Side-chain preferences of a minibinder against CyaY

A tryptophan sits among the strands that form this site on CyaY, a bacterial iron-sulfur cluster assembly protein, with a histidine nearby and a short helical turn to one side.

Target sequence: MNESEFSQKVDDTLEQIEEVLDTAETDIDFMNNGGVLTVVCENKTQVIFTRQTPVKQLWLAAKSGGFHFDFNGETWARDSDGALLKDVLTAILSEQAGEQFSFDL

Starting binder, 69 residues: SNERLVTLAEVEKLASEVARGPYKKFILETLSKLRKMKEKVGDESDEKLQQMMREFKLMLEAIKKQLEQ

Predicted structure:
Amino acid sequence: MNESEFSQKVDDTLEQIEEVLDTAETDIDFMNNGGVLTVVCENKTQVIFTRQTPVKQLWLAAKSGGFHFDFNGETWARDSDGALLKDVLTAILSEQAGEQFSFDL
Amino acid sequence: SNERLVTLAEVEKLASEVARGPYKKFILETLSKLRKMKEKVGDESDEKLQQMMREFKLMLEAIKKQLEQ
Repeated sequence: MNESEFSQKVDDTLEQIEEVLDTAETDIDFMNNGGVLTVVCENKTQVIFTRQTPVKQLWLAAKSGGFHFDFNGETWARDSDGALLKDVLTAILSEQAGEQFSFDL
Repeated sequence: SNERLVTLAEVEKLASEVARGPYKKFILETLSKLRKMKEKVGDESDEKLQQMMREFKLMLEAIKKQLEQ
């Protein structure tokens, strides 16, 4: 995957996340500035997405820590253990927002 | 928007303002990666290093904005 394809995949992924968050029942705000998506949960904790294009990684910072995801040709997998972004993100928001989301990432 | 050169010193200064709580470890690890890349390429104007620093700076600014609330 080249950098242009990576950039498009990140943009599509963030848009999908935003679309799901638009359906939130709890008070969740989000904003995307310069390709950084910041999610602010009702309790004021945050989930922040950024990218590192030269290494082709999607990065996630949450209350529980920071995580790096590689695209494996089908989905985003955490580089440390292979956990899928959709599952990691669902768990993070369950803890930080108290709401169960379903992501098709 | 503007393609001005970013220095590692600028990034480190901004990081020091926000490297606290749950973000601290992540920020310090990222700075370590940037320092290693700067040592490898020997030139802060390197295109890939510049892109990594600009992208990280955007994240640091987002964190700073949220900490100020």

All structures and outcomes here are computed predictions, and none has been checked by experiment. Each candidate is made from the best design so far, called the reference, and compared with it.

The first candidate carries K48G, in binder helix 3, and ranks better. The lysine rests against target Pro54, which the glycine only grazes. Elsewhere, binder Thr30 gains a hydrogen bond to target His68 and binder Tyr23 reaches target Gly65, so the benefit may come from how helix 2 settles. The swap is kept.

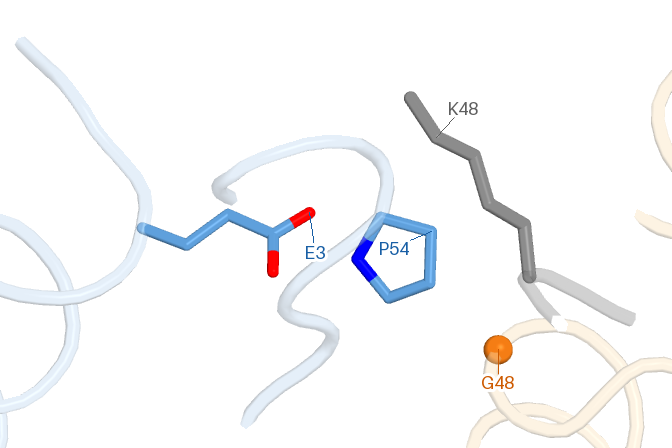
K48G beside target Pro54, with the old side chain in gray, the new residue in orange and target residues in blue. The close-ups each come from a single predicted structure, whose polar contacts are dashed; the description keeps to bonds found in a majority of the models.

With K13R in helix 1 and M37Y in helix 2, the modelled interface improves. Position 13 makes no lasting target contact in either form, while Tyr37 lies against target Pro54, which the methionine hardly reaches. An aromatic ring against proline is a plausible gain, though neither swap is tested alone. Both enter the reference.

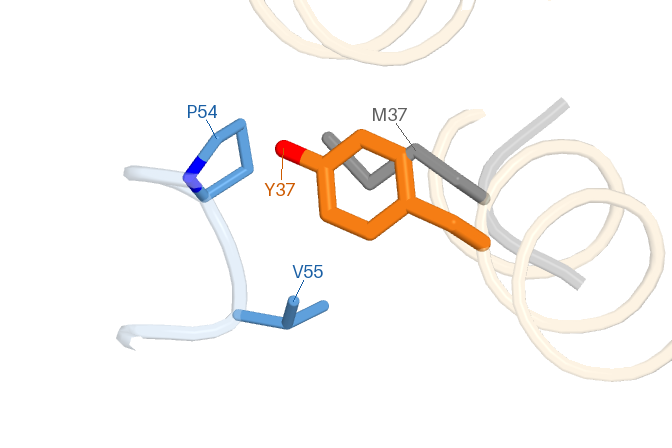
M37Y with target Pro54 and Val55.

Pairing F26S in helix 2 with M59L in helix 3 ranks far worse. Binder Phe26 covers target Gly66, Phe67 and His68, whereas serine just brushes Gly66. Binder Met59 spans target Thr50, Trp59, Leu60 and Ala61, whereas leucine meets Ile48 and Thr50. The binder shifts, perhaps because two nonpolar supports change at once.

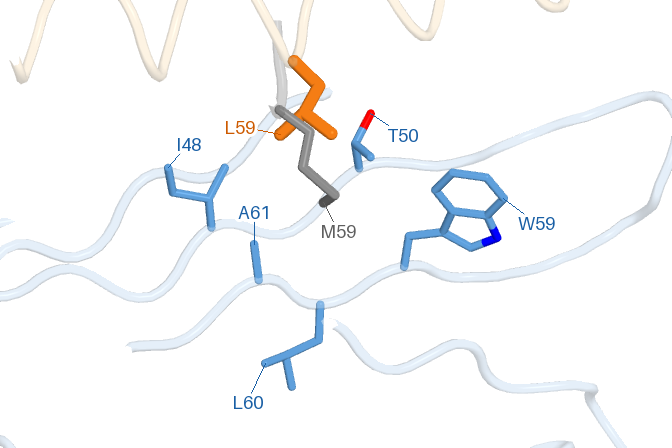
M59L among target Ile48, Thr50, Trp59, Leu60 and Ala61.

The candidate with E29N and M59Y is predicted to bind far worse. Position 29, in helix 2, gives up only a marginal contact with target His68. Binder Tyr59 keeps target Thr50 and Ala61 but loses Trp59 and Leu60. A rigid ring may follow this surface less well than flexible methionine, although the paired swaps leave the cause open.

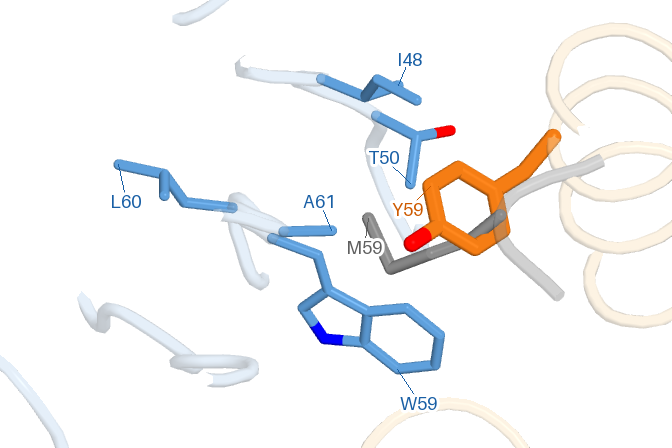
M59Y with target Thr50, Trp59, Leu60 and Ala61.

F56W, in helix 3, comes out far behind in the prediction. Both rings contact target Trp59, so the direct contact does not explain the drop. The larger indole may disturb its neighbors: binder Lys33 leaves target His68, and binder Gln51 loses its hydrogen bond to target Thr53.

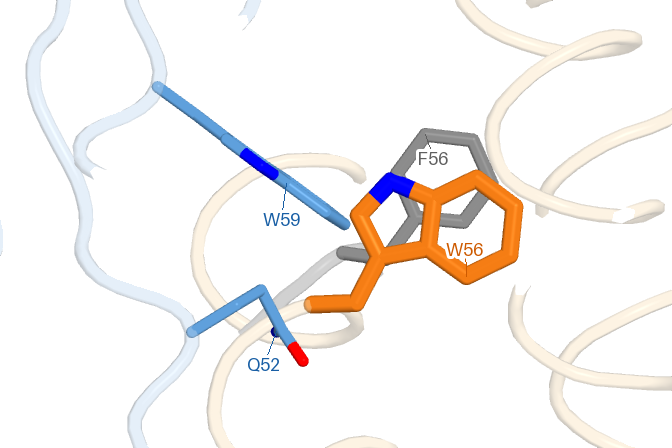
F56W beside target Gln52 and Trp59.

With F26Y, the modelled interface deteriorates sharply. The ring keeps target Gly66 but trades Phe67 and His68 for Leu60 and Ala61. The whole binder moves, and its Tyr23 loses a hydrogen bond to the backbone of target Ala62. The original arrangement seems to have no place for the added hydroxyl.

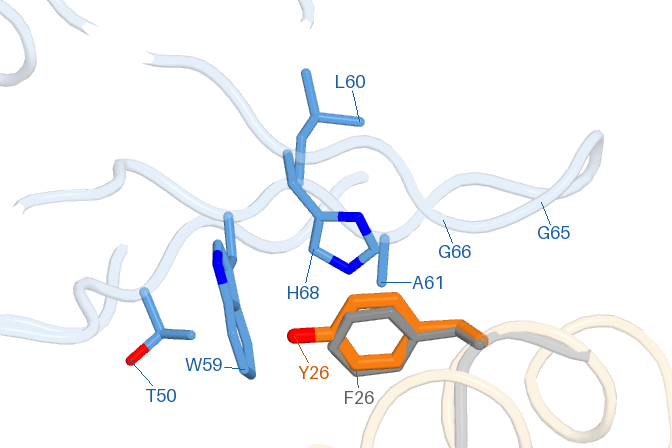
F26Y near target Leu60, Ala61, Gly66 and His68, with the old binder laid onto the new pose.

Q69R, at the binder's C-terminus, is expected to hurt considerably. Glutamine lies against target Lys44 and hydrogen-bonds to its backbone, while arginine only skims target Lys44 and Gln46. The lost bond is a likely cause, and a positive charge beside a lysine may add to the cost.

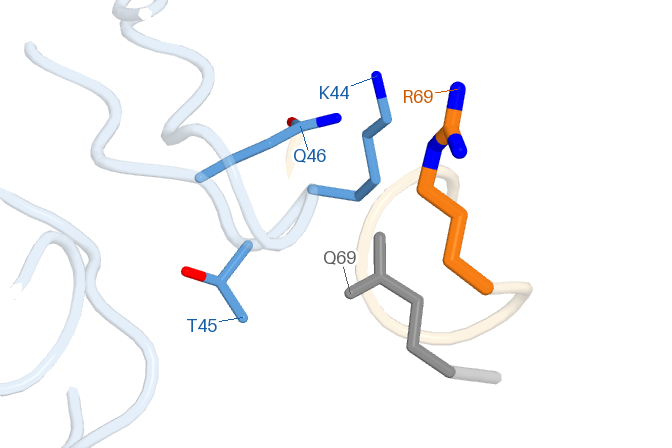
Q69R with target Lys44, Thr45 and Gln46.

The helix 3 swap M52E ranks far worse. Methionine fits against target Gln52, Pro54 and Val55. Glutamate forms hydrogen bonds with target Gln52 and Thr53 but loses Val55, and binder Thr30 and Lys33 both let go of target His68. The new bonds probably do not repay the cost of taking a charged group out of water.

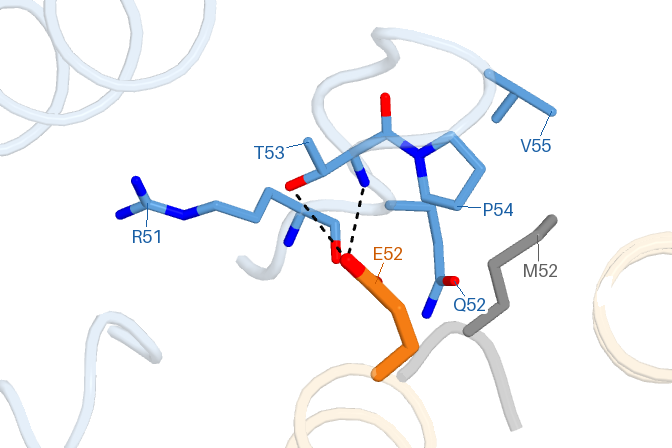
M52E against target Gln52, Thr53, Pro54 and Val55.

Together, K33H and M52A fall far behind in the prediction. Binder Lys33, in helix 2, touches target His68 and forms a salt bridge with target Asp79, and histidine does neither. Binder Ala52 retains the backbone hydrogen bond to target Gln52, but its packing shrinks to Pro54. Either loss could underlie the accompanying change of pose.

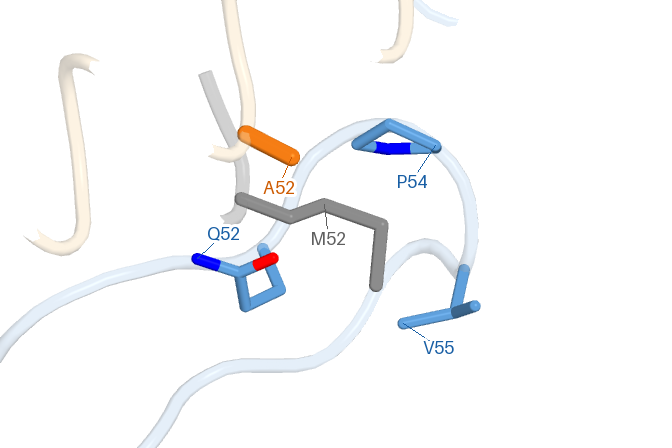
M52A with target Gln52, Pro54 and Val55.

The M52Q candidate is predicted to bind much worse. Glutamine stays against target Gln52 and Pro54 but loses the Val55 contact and the backbone hydrogen bond. Since it is neutral and close to methionine in size, the result suggests that polarity is unwelcome here even without a charge.

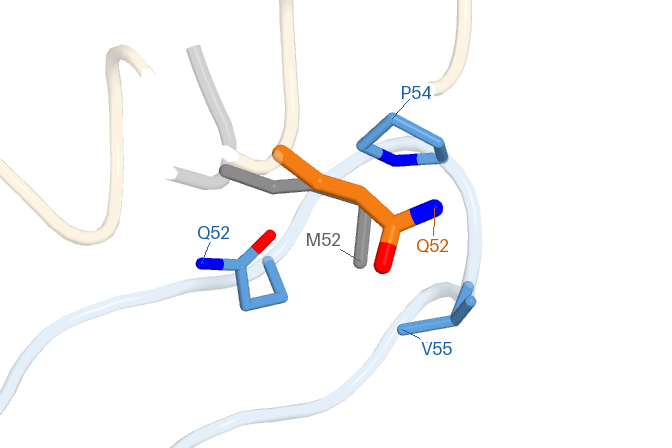
M52Q beside target Gln52, Pro54 and Val55.

F26R ranks far below the reference. Arginine adds a hydrogen bond to the backbone of target Gly66 and a salt bridge with target Asp79, while losing target Phe67. Binder Lys33 also leaves target His68. These polar gains appear to be a poor exchange for a flat nonpolar ring lying over glycine.

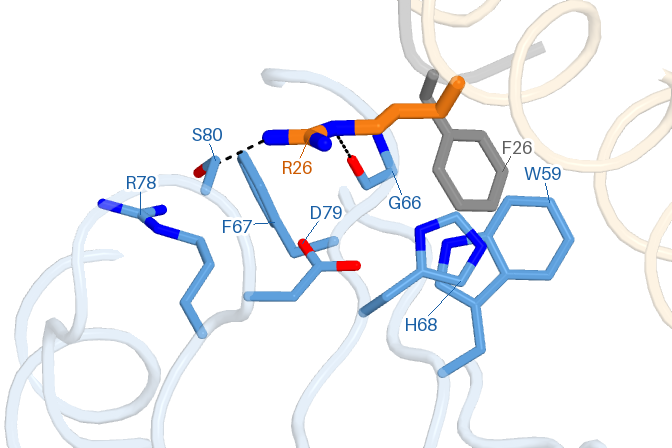
F26R with target Gly66, Phe67, His68 and Asp79.

Under Y23F and Y37L, the modelled interface deteriorates greatly. Without the hydroxyl, binder residue 23 loses its hydrogen bond and packing with target Ala62, keeping only Gly65. Binder Leu37 still touches target Pro54. The missing bond is the more visible explanation, but the leucine may share responsibility.

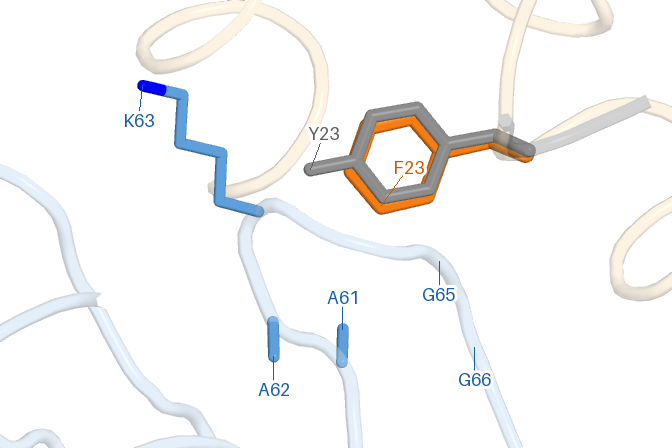
Y23F near target Ala62 and Gly65.

T30F is expected to hurt a great deal. Threonine sits against target Trp59 and hydrogen-bonds to His68. Phenylalanine touches both and extends to target Ala61 and Gly66, but cannot form that bond. The binder is displaced and its Tyr23 leaves target Ala62, suggesting that the ring is too bulky for the original fit.

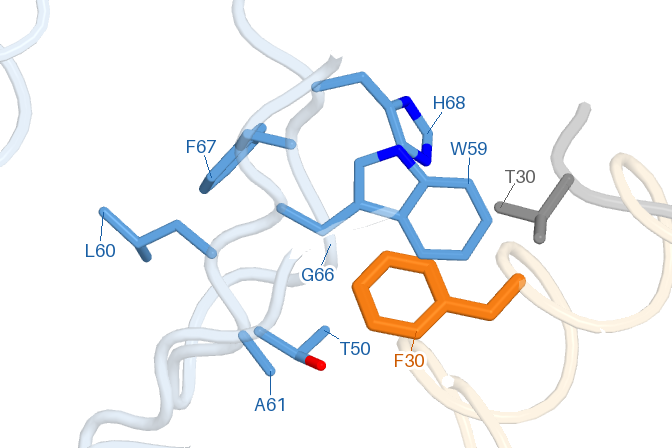
T30F among target Trp59, Ala61, Gly66 and His68.

M59L on its own ranks far worse. Leucine holds target Thr50 and Trp59 and adds Ile48, but loses Leu60 and Ala61, and binder Gln66 parts from target Thr45 and Lys63. This conservative swap is thus costly even without F26S, probably because the branched chain lacks methionine's reach.

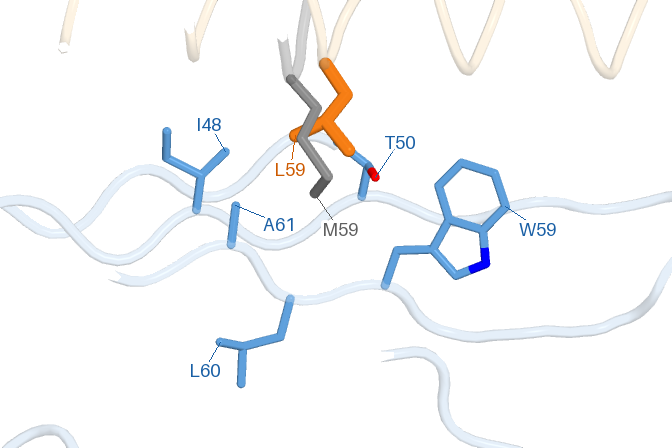
M59L with target Ile48, Thr50, Trp59, Leu60 and Ala61.

T30S comes out far ahead in the prediction. Serine preserves both the contact with target Trp59 and the hydrogen bond to His68, while binder Phe26 and Lys33 now also reach that tryptophan. Removing a methyl group may let helix 2 close around the indole. This candidate becomes the reference.

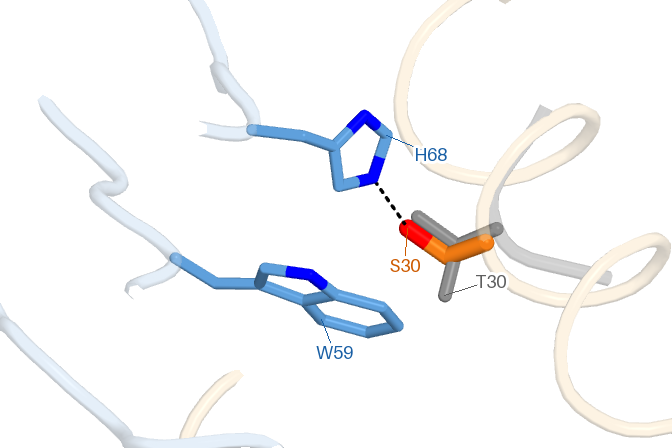
T30S beside target Trp59 and His68.

Combining F26I with K33Y is predicted to bind far worse. Isoleucine meets target Ala61 and Gly66, giving up Trp59, Phe67 and His68. Tyrosine gains a hydrogen bond to target Gln57 but forfeits the salt bridge with Asp79. The binder repositions, and the effects of the two swaps cannot be separated.

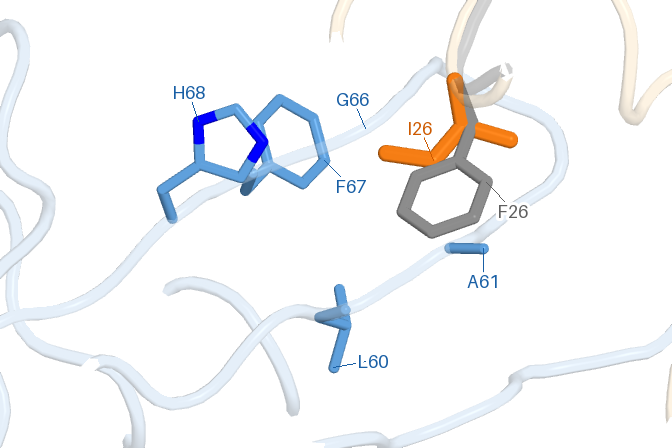
F26I near target Ala61, Gly66, Phe67 and His68, with the old binder laid onto the new pose.

A candidate bearing M59I and Q69D ranks much worse. Isoleucine retains target Ile48 and Thr50 but loses Trp59, Leu60 and Ala61. Aspartate loses the bond to the backbone of target Lys44 and finds no stable partner, despite the lysine's opposite charge. Both losses resemble earlier ones at these positions, and either may contribute.

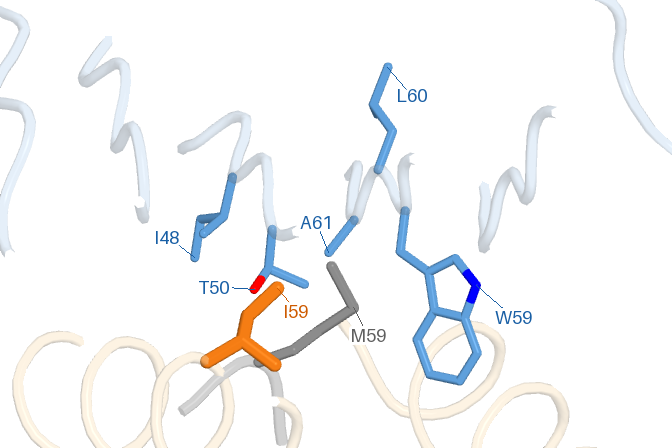
M59I among target Ile48, Thr50, Trp59, Leu60 and Ala61.

The best design carries K13R, T30S, M37Y and K48G. It ranks far better than the start, and its interface is predicted with confidence.

Final sequence: SNERLVTLAEVERLASEVARGPYKKFILESLSKLRKYKEKVGDESDEGLQQMMREFKLMLEAIKKQLEQ

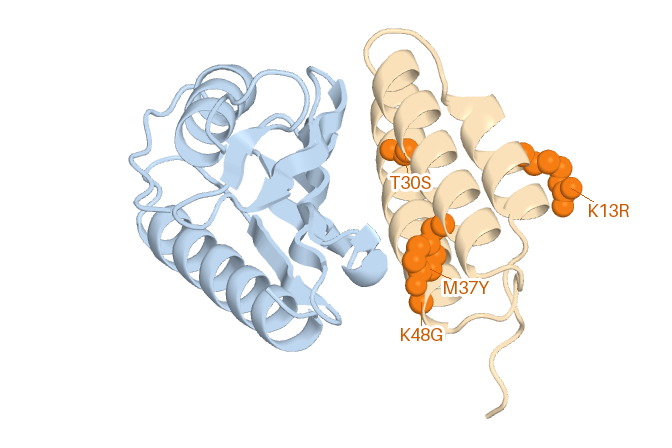
The final complex, with the target in pale blue, the binder in pale orange and side chains that differ from the start as orange spheres.

The predictions favor a binder that surrounds target Trp59 without crowding it. On helix 2, that means phenylalanine at 26 over target Gly66 to His68, a small hydrogen-bonding serine at 30, and probably lysine at 33 to pair with target Asp79. On helix 3, it means phenylalanine at 56 and long, flexible, nonpolar methionines at 52 and 59, the first against the target's helical turn and the second across its strands.

Around the rim, the predictions favor glycine over lysine at binder position 48 and glutamine at 69 for the backbone of target Lys44. Binder Tyr23, bonded to target Ala62, and binder Tyr37, against target Pro54, also look useful, though the evidence comes only from paired swaps. The changes to avoid in the binder are extra bulk at 30 or 56, polar groups at 26 or 52, arginine at 69, and leucine or probably other branched or aromatic side chains at 59. In these models, a new hydrogen bond or salt bridge does not make up for disturbing a well-fitted nonpolar contact.